Substitutions at the interface between a nanobody and a GP-PDE domain-containing protein

The starting design is a nanobody (VHH) that sits against a patch of helix and loop on a GP-PDE domain-containing protein from Gammaproteobacteria, using all three CDR loops and part of its framework. Nothing here has been measured: the structures and every effect on binding are a model's predictions.

Target sequence: MSKAPLTPPPGPLNADQLVAHRGWRNRYPENTLLAVNGAIDAGARHIEIDIQFTADAEVVVFHDRNLLRMCEVDLDIYSLSFADLRQFKVTSAQRLGSHDTDTHISSLREVGALVACHPDVTLYIEIKKDILDHFSSEQTLAALAEALPELRPRVVLISFDYAILHHAAALGWRVGPVLCEWHDLDTPTLFPANPDCLFLDREQIPLDARLDALPFNCVVYEIGSRDAALDWLARGAAKVETYYIGEMLMALED

Starting design: QVQLVESGGGMVQPGGSLRLSCAASGFTFSDSIMSWVRRAPGKGPEWVSVITTSGNITSYADSVEGRFTISRDNAKNTLYLQMNSLKPEDTALYYCARHGPSSGYGGLDYWGQGTQVTVSS

The two are predicted to dock like this:
């Protein structure tokens, strides 16, 4: 066994070690202004969102291609104009126990405007592969630039699609690949040069791997507890990504 | 004030057909996405079908797909649900509902009174 024993440091996790996955998803519907604002109010310094496009090329903050999970209707987002899409609500009432936080699907422009008011926040924007079935990488990156005026230094574009990240980096965007397969690390030219970070699925990481041995600032996603977060940080992760940003940061207050 | 009034319900034998109508007033009907929702005895609401503003895109719950057809007539401010091959499990109170920004079940901010559909031999 090559792994050092886990000893949590005195005191709690700090905000620079945590990425709010889809905002404060445990408290609010994911990928909404409410979830992003909730994460900011809780003290988050790193917030991740997912984007999709409408049929008329508006950039919206939404994870799935289909509205069924979050809006309870079986419609493809790419078949809808932004005006039609705005008539649906995002809900997590089944998970949250009430409709009090039901809200609209947010545009990237709206989330960008919110983040612009908080200069200590870095926004991680996941470009879904679904977009590239409908729009070129040039169209996609142009729409992102238009939606995010003056925000580019505080944005990191992340994706499982390494090719769009090469394109984004060539245009001066900060980028962070999301690793498709662990063995992709054997072929470094798959990634853009000098990425800001590398996002890793905890389930793909070999049990004996040290993340500080990799030439990346690693972010391990889907981390649901303080103890799991401390374990991954001790294994050399730079950050962890969690649905529980507020809960983890609120433990810091006491 | 928004009003949605459903009609066309009734009793029908299994395999039968019914056509539901919903008369809308008090808002610009042609600007609203509309749904049908049903509530079976002792159960919570179940989304049935949705139609976009122009009527060019529709979708259905798995349980009714292929049997039910949603449509709208924007000139008459009327929403329709053609129900074919009806089954006993389709027995429910059927509501016409408007999608909108207000709070509510699945983003449905105004509902009608409902029309009863009963499928039994």
């Amino acid at each position: 066994m090559s792994k050092a024993p886990l000893t949590p440091p005195p005191g709690p996790l700090n905000a620079d070690q945590l990425v709010a996955h889809r905002g404060w998803r445990n408290r609010y519907p994911e990928n909404t202004l409410l979830a992003v604002n909730g994460a900011i109010d809780a003290g988050a310094r790193h917030i991740e969102i997912d984007i999709q496009f409408t049929a008329d090329a508006e950039v919206v903050v939404f994870h799935d291609r289909n509205l069924l999970r979050m809006c309870e209707v079986d419609l493809d987002i790419y078949s809808l104009s932004f005006a039609d899409l705005r008539q649906f609500k995002v809900t997590s009432a089944q998970r949250l126990g009430s409709h009090d936080t039901d809200t609209h699907i947010s545009s990237l422009r709206e989330v960008g405007a919110l983040v612009a008011c908080h200069p200590d926040v870095t926004l991680y924007i996941e470009i879904k592969k679904d977009i590239l079935d409908h729009f070129s990488s040039e169209q996609t990156l142009a729409a992102l630039a238009e939606a995010l005026p003056e925000l580019r230094p505080r944005v990191v574009l992340i994706s499982f699609d390494y090719a769009i990240l090469h394109h984004a980096a060539a245009l001066g965007w900060r980028v962070g690949p999301v690793l498709c397969e662990w063995h992709d690390l054997d072929t470094p030219t798959l990634f853009p040069a000098n990425p800001d970070c590398l996002f890793l699925d905890r389930e793909q990481i070999p049990l004996d791997a040290r993340l500080d041995a990799l030439p990346f600032n690693c972010v391990v996603y889907e981390i649901g507890s303080r103890d799991a977060a401390l374990d991954w940080l001790a294994r050399g992760a730079a950050k962890v990504e969690t649905y529980y940003i507020g809960e983890m940061l609120m433990a810091l207050e006491d | 004030q928004v009003q949605l009034v459903e009609s066309g319900g009734g009793m029908v034998q299994p395999g039968g057909s019914l056509r539901l109508s919903c008369a809308a007033s008090g808002f610009t009907f042609s600007d609203s996405i509309m749904s049908w929702v049903r509530r079976a005895p002792g159960k919570g609401p179940e989304w049935v079908s949705v139609i976009t503003t122009s009527g060019n895109i529709t979708s259905y719950a798995d349980s009714v797909e292929g049997r039910f057809t949603i449509s709208r007539d924007n000139a008459k401010n009327t929403l329709y649900l053609q129900m074919n091959s009806l089954k006993p499990e389709d027995t429910a109170l059927y509501y016409c509902a408007r999608h909108g920004p207000s709070s509510g079940y699945g983003g449905l901010d105004y509902w009608g009174q409902g029309t009863q559909v009963t499928v039994s031999s």

Residues are numbered sequentially along each chain, not by an antibody scheme. In CDR1, I33 rests against target D84, Q87 and F88, and both it and D31 make backbone hydrogen bonds to Q87. In CDR2, V50 lies against target L75 and F88, T53 hydrogen-bonds to target D84, I57 meets target S79, and S59 touches target L75 while bonding to the backbone of D74. In CDR3, H99 leans on target Q87 and F88, and P101 and S102 make backbone hydrogen bonds to target K89. From the framework, W47 covers target V73 and D74, and D62 brings its negative charge close to that same aspartate.

The first step is I33Y+S103N. Binder I33 sits against target D84, Q87 and F88, whereas S103 only grazes the target near K89. Predicted affinity is far lower, and the starting design stays. The variant cannot be placed on the target with confidence. A tyrosine ring may be too large for position 33, although this pair does not separate the two substitutions.

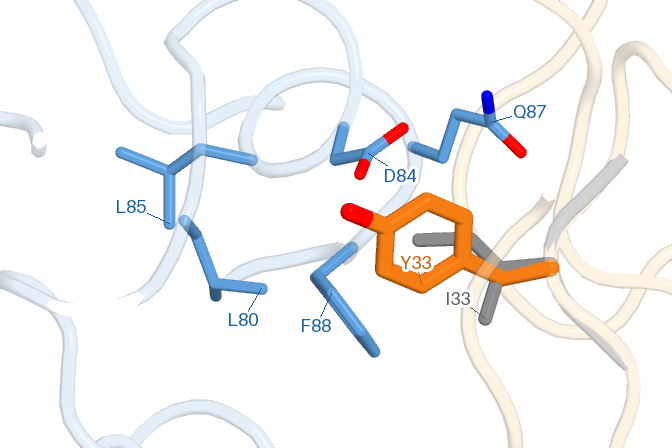
I33Y overlaid on the earlier pose near target D84, Q87 and F88, with the old side chain gray, the new one orange and target residues blue. These views use one predicted model apiece and draw its polar contacts as dashes; some don't hold up in repeat predictions, and the text doesn't count them.

Next, I33V alone shortens the side chain facing target D84, Q87 and F88 by one carbon. The variant ranks higher and becomes the best design so far. Valine keeps the same neighbours and the backbone hydrogen bond to Q87, so the contacts do not explain the gain. Possibly the smaller branched side chain fits with less strain.

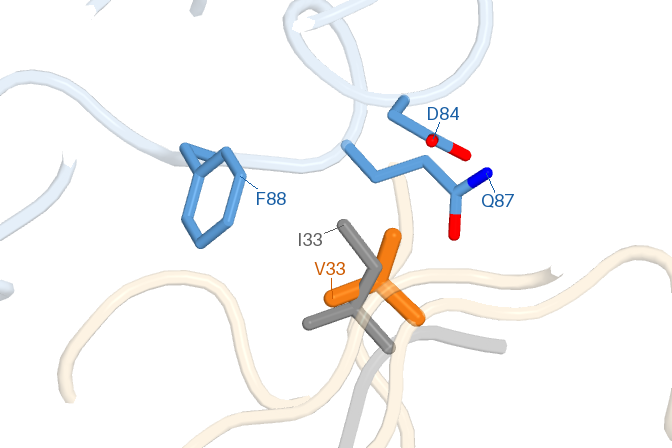
I33V beside target D84, Q87 and F88.

With V33 in place, G107R puts a long, positive side chain on a CDR3 glycine that only brushes target K89. Computed binding is essentially unchanged, and the glycine is kept. Arginine makes the same marginal contact, which suggests that it finds nothing useful to engage.

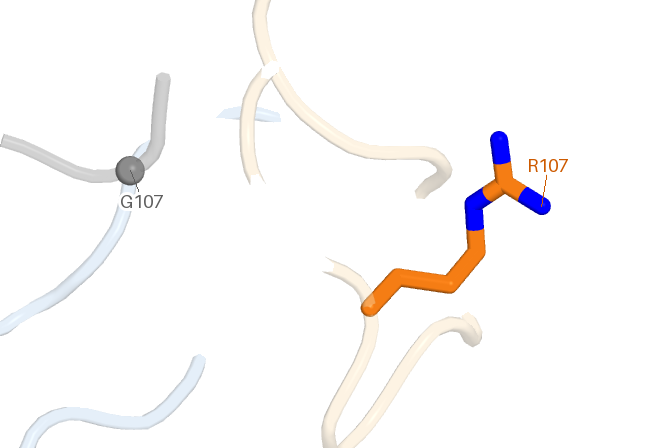
G107R, with the old binder overlaid on the new pose and no target residue close enough to draw.

P101T+G107E replaces a proline whose backbone now hydrogen-bonds to target H104, together with the glycine near target K89. The pair is predicted to weaken binding and is dropped. T101 lies against target Q87 instead, and E107 comes close to the like charge of target D102. Elsewhere, binder H99 gains a hydrogen bond to the backbone of Q87, V50 leaves target L75, and D62 is no longer near target D74. Repulsion between the acids and rearrangement of the loop are both plausible costs.

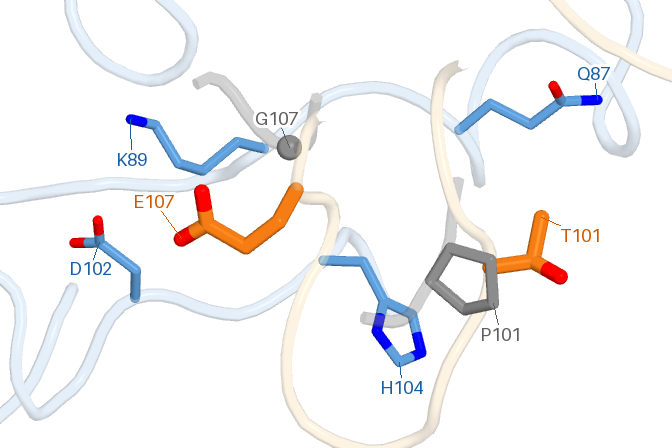
P101T+G107E with target Q87, K89, D102 and H104.

V33W+P101S changes the valine against target D84, Q87 and F88 and the proline bonded to target H104. Computed binding goes down sharply, and neither substitution is retained. No reliable bound arrangement emerges. As with tyrosine, an aromatic ring at 33 probably crowds the interface, though serine may also loosen CDR3.

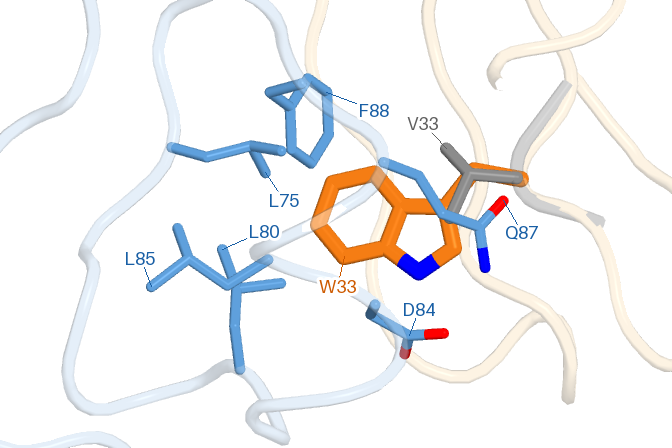
V33W overlaid on the earlier pose among target L75, L80, D84, Q87 and F88.

G106K gives a side chain to another CDR3 glycine that scarcely reaches target K89. This variant is predicted to bind better and is carried forward. The lysine forms a salt bridge with target E72 and a hydrogen bond to its backbone. Binder P101 also settles against target H104, while W47 and T52 lose their packing against target V73 and D84, respectively, and D62 moves clear of target D74. The likeliest source of the gain is the new attachment to an acidic residue that glycine could not reach.

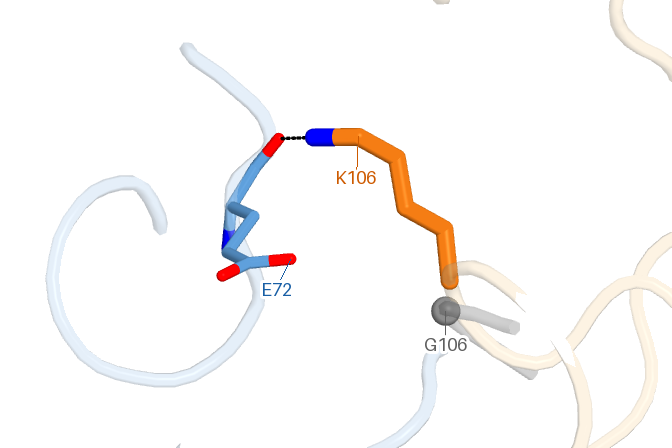
G106K and target E72.

V33Y then alters only the valine lying against target D84, Q87 and F88. It ranks far below the best design so far, so valine stays. The model finds no convincing placement for the variant. This time the loss belongs to tyrosine alone, supporting the inference that the site has little spare room.

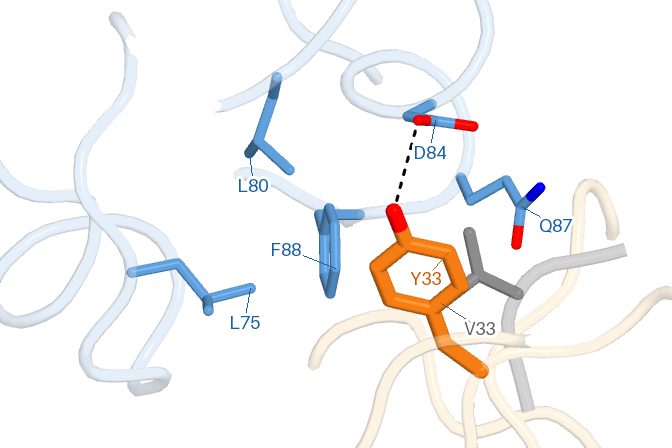
V33Y with target L75, L80, D84, Q87 and F88.

T53I+K106L makes two polar binder residues hydrophobic: T53, which touches and hydrogen-bonds to target D84, and K106, which pairs with target E72. Predicted affinity is lower, and the pair is set aside. I53 rests on target A83 and D84, with a backbone hydrogen bond to D84, while L106 merely lies against E72. Both acids lose a polar side-chain partner, and the added packing apparently does not compensate.

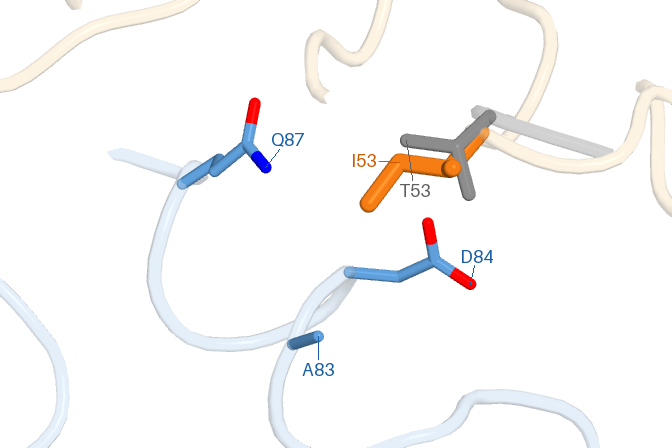
T53I near target A83, D84 and Q87.

D31E+V33I adds a carbon to each of two CDR1 residues. Both make backbone hydrogen bonds to target Q87, and V33 also rests on the D84, Q87 and F88 patch. The design is predicted to bind worse and is not kept. Both new residues preserve the old contacts, and binder K106 even adds packing against target E72, so the contacts offer no explanation. The result agrees with the earlier preference for valine over isoleucine, but E31 may contribute.

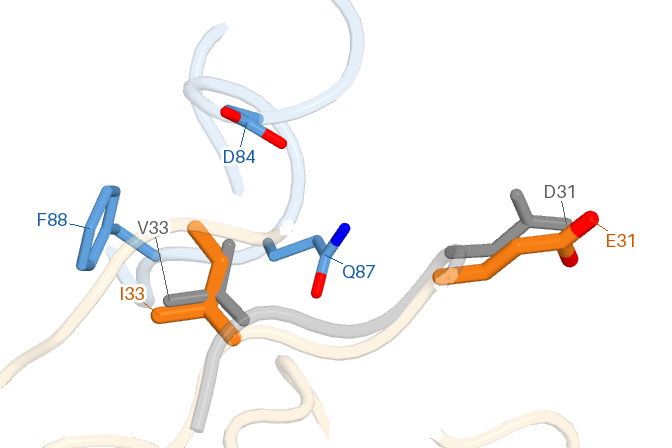
D31E+V33I with target D84, Q87 and F88.

In V33K+G100Y, lysine replaces the valine on that same patch, and tyrosine replaces a CDR3 glycine that skims target Q87. Computed binding falls steeply, leaving the best design so far unchanged. The modelled complex is too uncertain for contacts to be read. A long, charged side chain beside target F88 could be costly, as could a ring where the loop had no side chain.

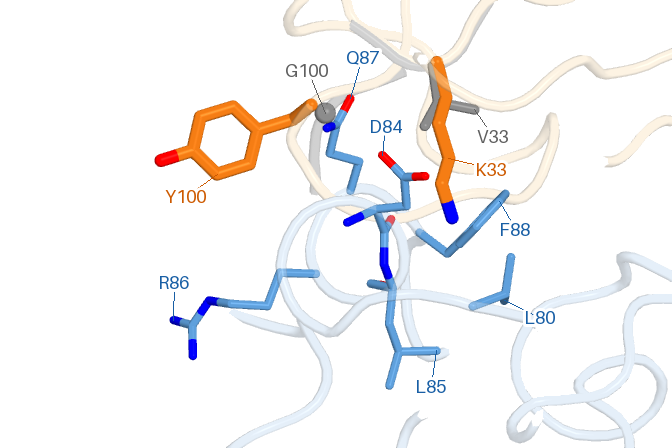
V33K+G100Y overlaid on the earlier pose near target D84, R86, Q87 and F88.

K106L, now on its own, replaces the lysine that bonds to both the side chain and the backbone of target E72. It ranks lower, and lysine is retained. Leucine touches E72 but can make neither bond. The surrounding changes seen with G106K also reverse, including the return of binder D62 toward target D74. Length and bulk thus appear insufficient at 106, and the earlier result for T53I+K106L need not imply any cost from T53I.

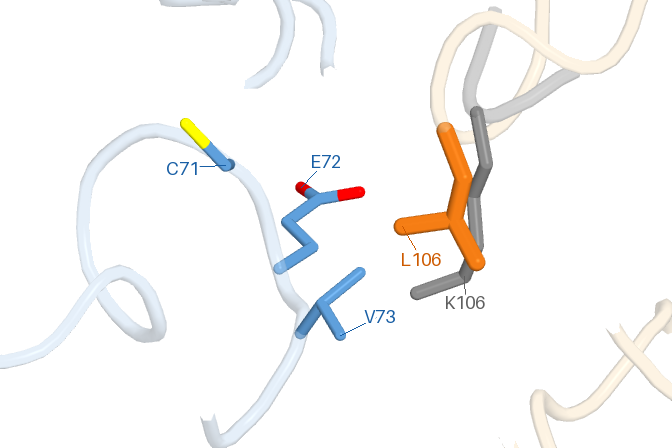
K106L beside target C71, E72 and V73.

T53V+G100E exchanges the hydroxyl that bonds to target D84 for a methyl group and puts an acid at the glycine bordering target Q87. The pair is predicted to weaken binding greatly and is discarded. With no trustworthy structure for the complex, the cause stays open: it could be the missing hydrogen bond, the added bulk and charge at 100, or both.

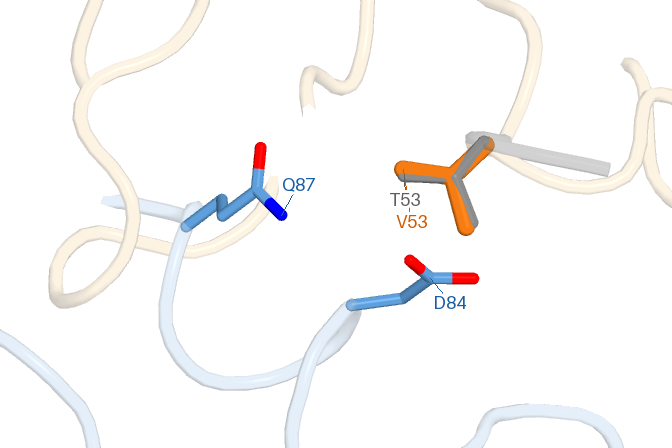
T53V overlaid on the earlier pose near target D84 and Q87.

V33H+T52Q changes the valine on target D84, Q87 and F88 along with a CDR2 threonine in faint contact with target L80 and D84. Predicted affinity is much lower, and both existing residues stay. The model again cannot settle on a binding mode. Histidine fits the pattern of larger side chains faring poorly at 33, though the share due to glutamine is unknown.

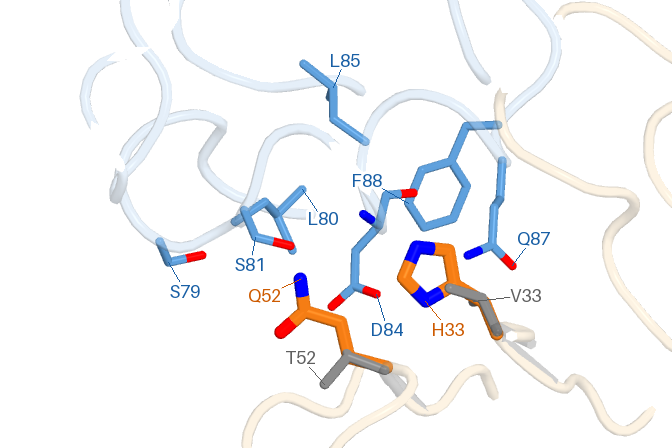
V33H+T52Q overlaid on the earlier pose among target L80, D84, Q87 and F88.

G107E by itself places an acid at the glycine that lightly touches target K89. The variant ranks far lower and is not carried forward. The nanobody shifts on the target, E107 finds no stable partner, binder K106 loses its salt bridge to target E72, and P101 comes off target H104. Since arginine was tolerated here, charge is a likelier cause than size. Glutamate may be unwelcome in a loop that approaches target E72 and D102.

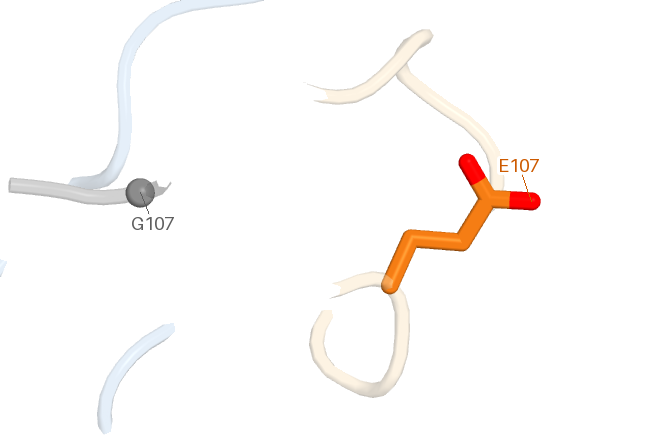
G107E, with the old binder overlaid on the new pose and no target residue within drawing distance.

P101V+K106R replaces the proline resting on target H104 and the lysine paired with target E72. Computed binding goes up, making this the best design so far. V101 spreads its contact across target D102, T103 and H104. R106 keeps the hydrogen bond to the backbone of E72 and lies against that residue, though without the salt bridge, and binder T52 regains packing against target D84. The broader fit of valine is a plausible reason, but neither substitution is tested alone.

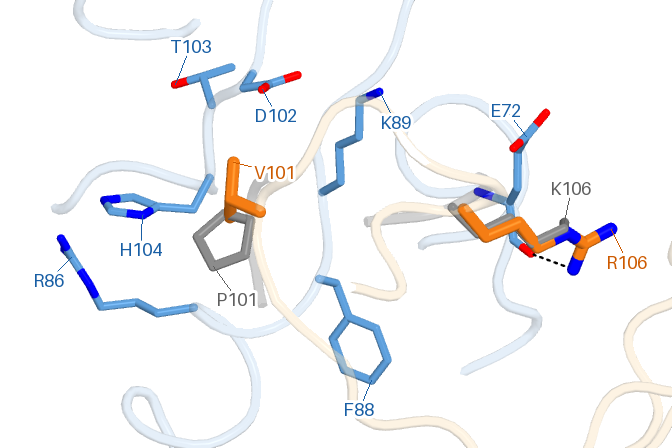
P101V+K106R with target E72, K89, D102, T103 and H104.

V33I+V101P restores two starting residues, in place of the valines that contact target D84, Q87 and F88 and target D102, T103 and H104. The variant is predicted to bind far worse, so both valines remain. I33 has the same partners as before, but P101 only grazes target K89 and H104, and binder V50 and T52 lose their packing against target F88 and D84. Reduced contact at 101 probably adds to the cost already seen for isoleucine at 33.

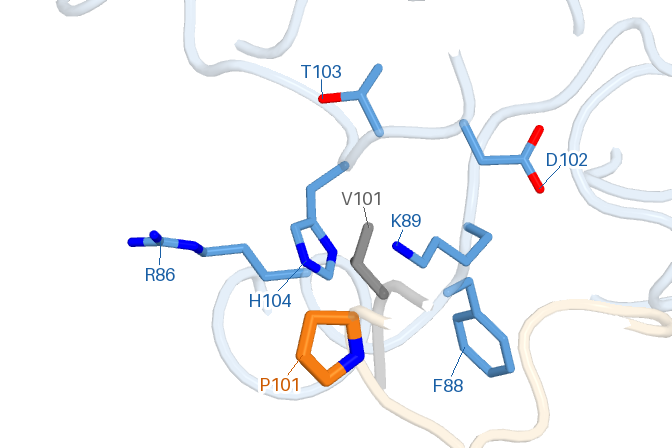
V101P near target K89, D102, T103 and H104.

G100H+V101I enlarges adjacent CDR3 residues: the glycine at the edge of target Q87 and K89, and the valine on target D102, T103 and H104. Predicted affinity is far lower, and the pair is rejected. H100 hardly engages Q87, while I101 lies against K89 and H104. Binder S102 and S103 lose their backbone hydrogen bonds to target K89 and D102, respectively. Extra bulk at either position may push the loop out of place.

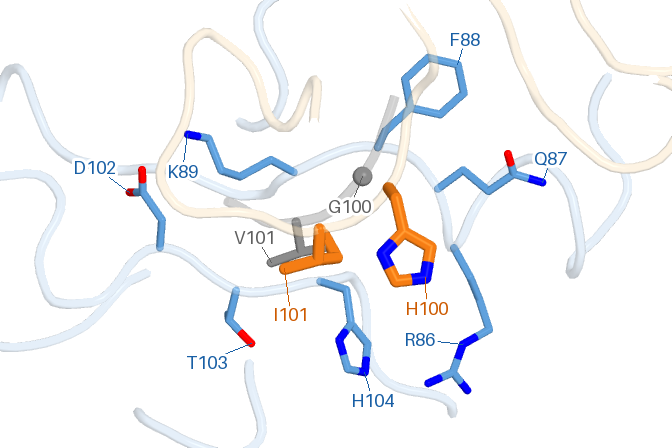
G100H+V101I with target Q87, K89, D102, T103 and H104.

The best design overall carries I33V+P101V+G106R relative to the start. It ranks far higher than the starting design, and its interface is predicted with confidence.

Final design: QVQLVESGGGMVQPGGSLRLSCAASGFTFSDSVMSWVRRAPGKGPEWVSVITTSGNITSYADSVEGRFTISRDNAKNTLYLQMNSLKPEDTALYYCARHGVSSGYRGLDYWGQGTQVTVSS

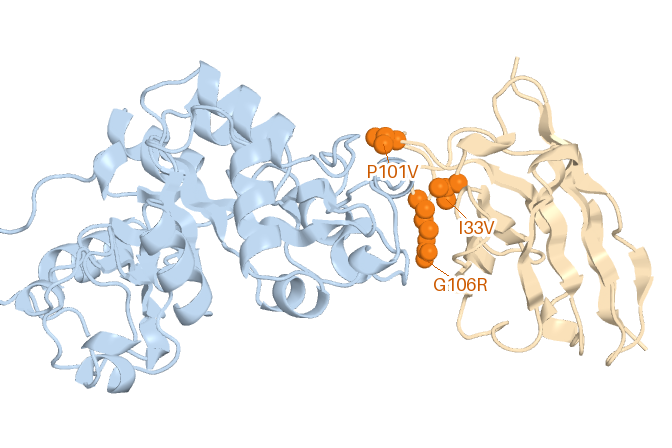
The whole final complex, with the target pale blue, the binder pale orange and the side chains that differ from the start as orange spheres.

Against this target, the predictions favor a compact fit over D84, Q87 and F88, with CDR3 reaching both E72 and the loop from D102 to H104. Binder position 33 does best with a small, branched hydrophobic residue: valine outranks isoleucine, and every variant with an aromatic ring or lysine there ranks far lower. Position 106 favors a long, positive hydrogen-bond donor, lysine or arginine, directed at target E72. Valine is the best-supported choice at 101, although that position only ever changes alongside another.

Around these, the modelled interface rests on binder V50 and H99 against target F88, T52 and the hydroxyl of T53 at target D84, S59 at target D74 and L75, and backbone hydrogen bonds from binder D31, S102 and S103. Their individual contributions are not isolated. The predictions favor keeping glycine at 100, where every replacement belongs to a pair that ranks far lower, and avoiding bulk at 33, leucine at 106 and a negative charge at 107.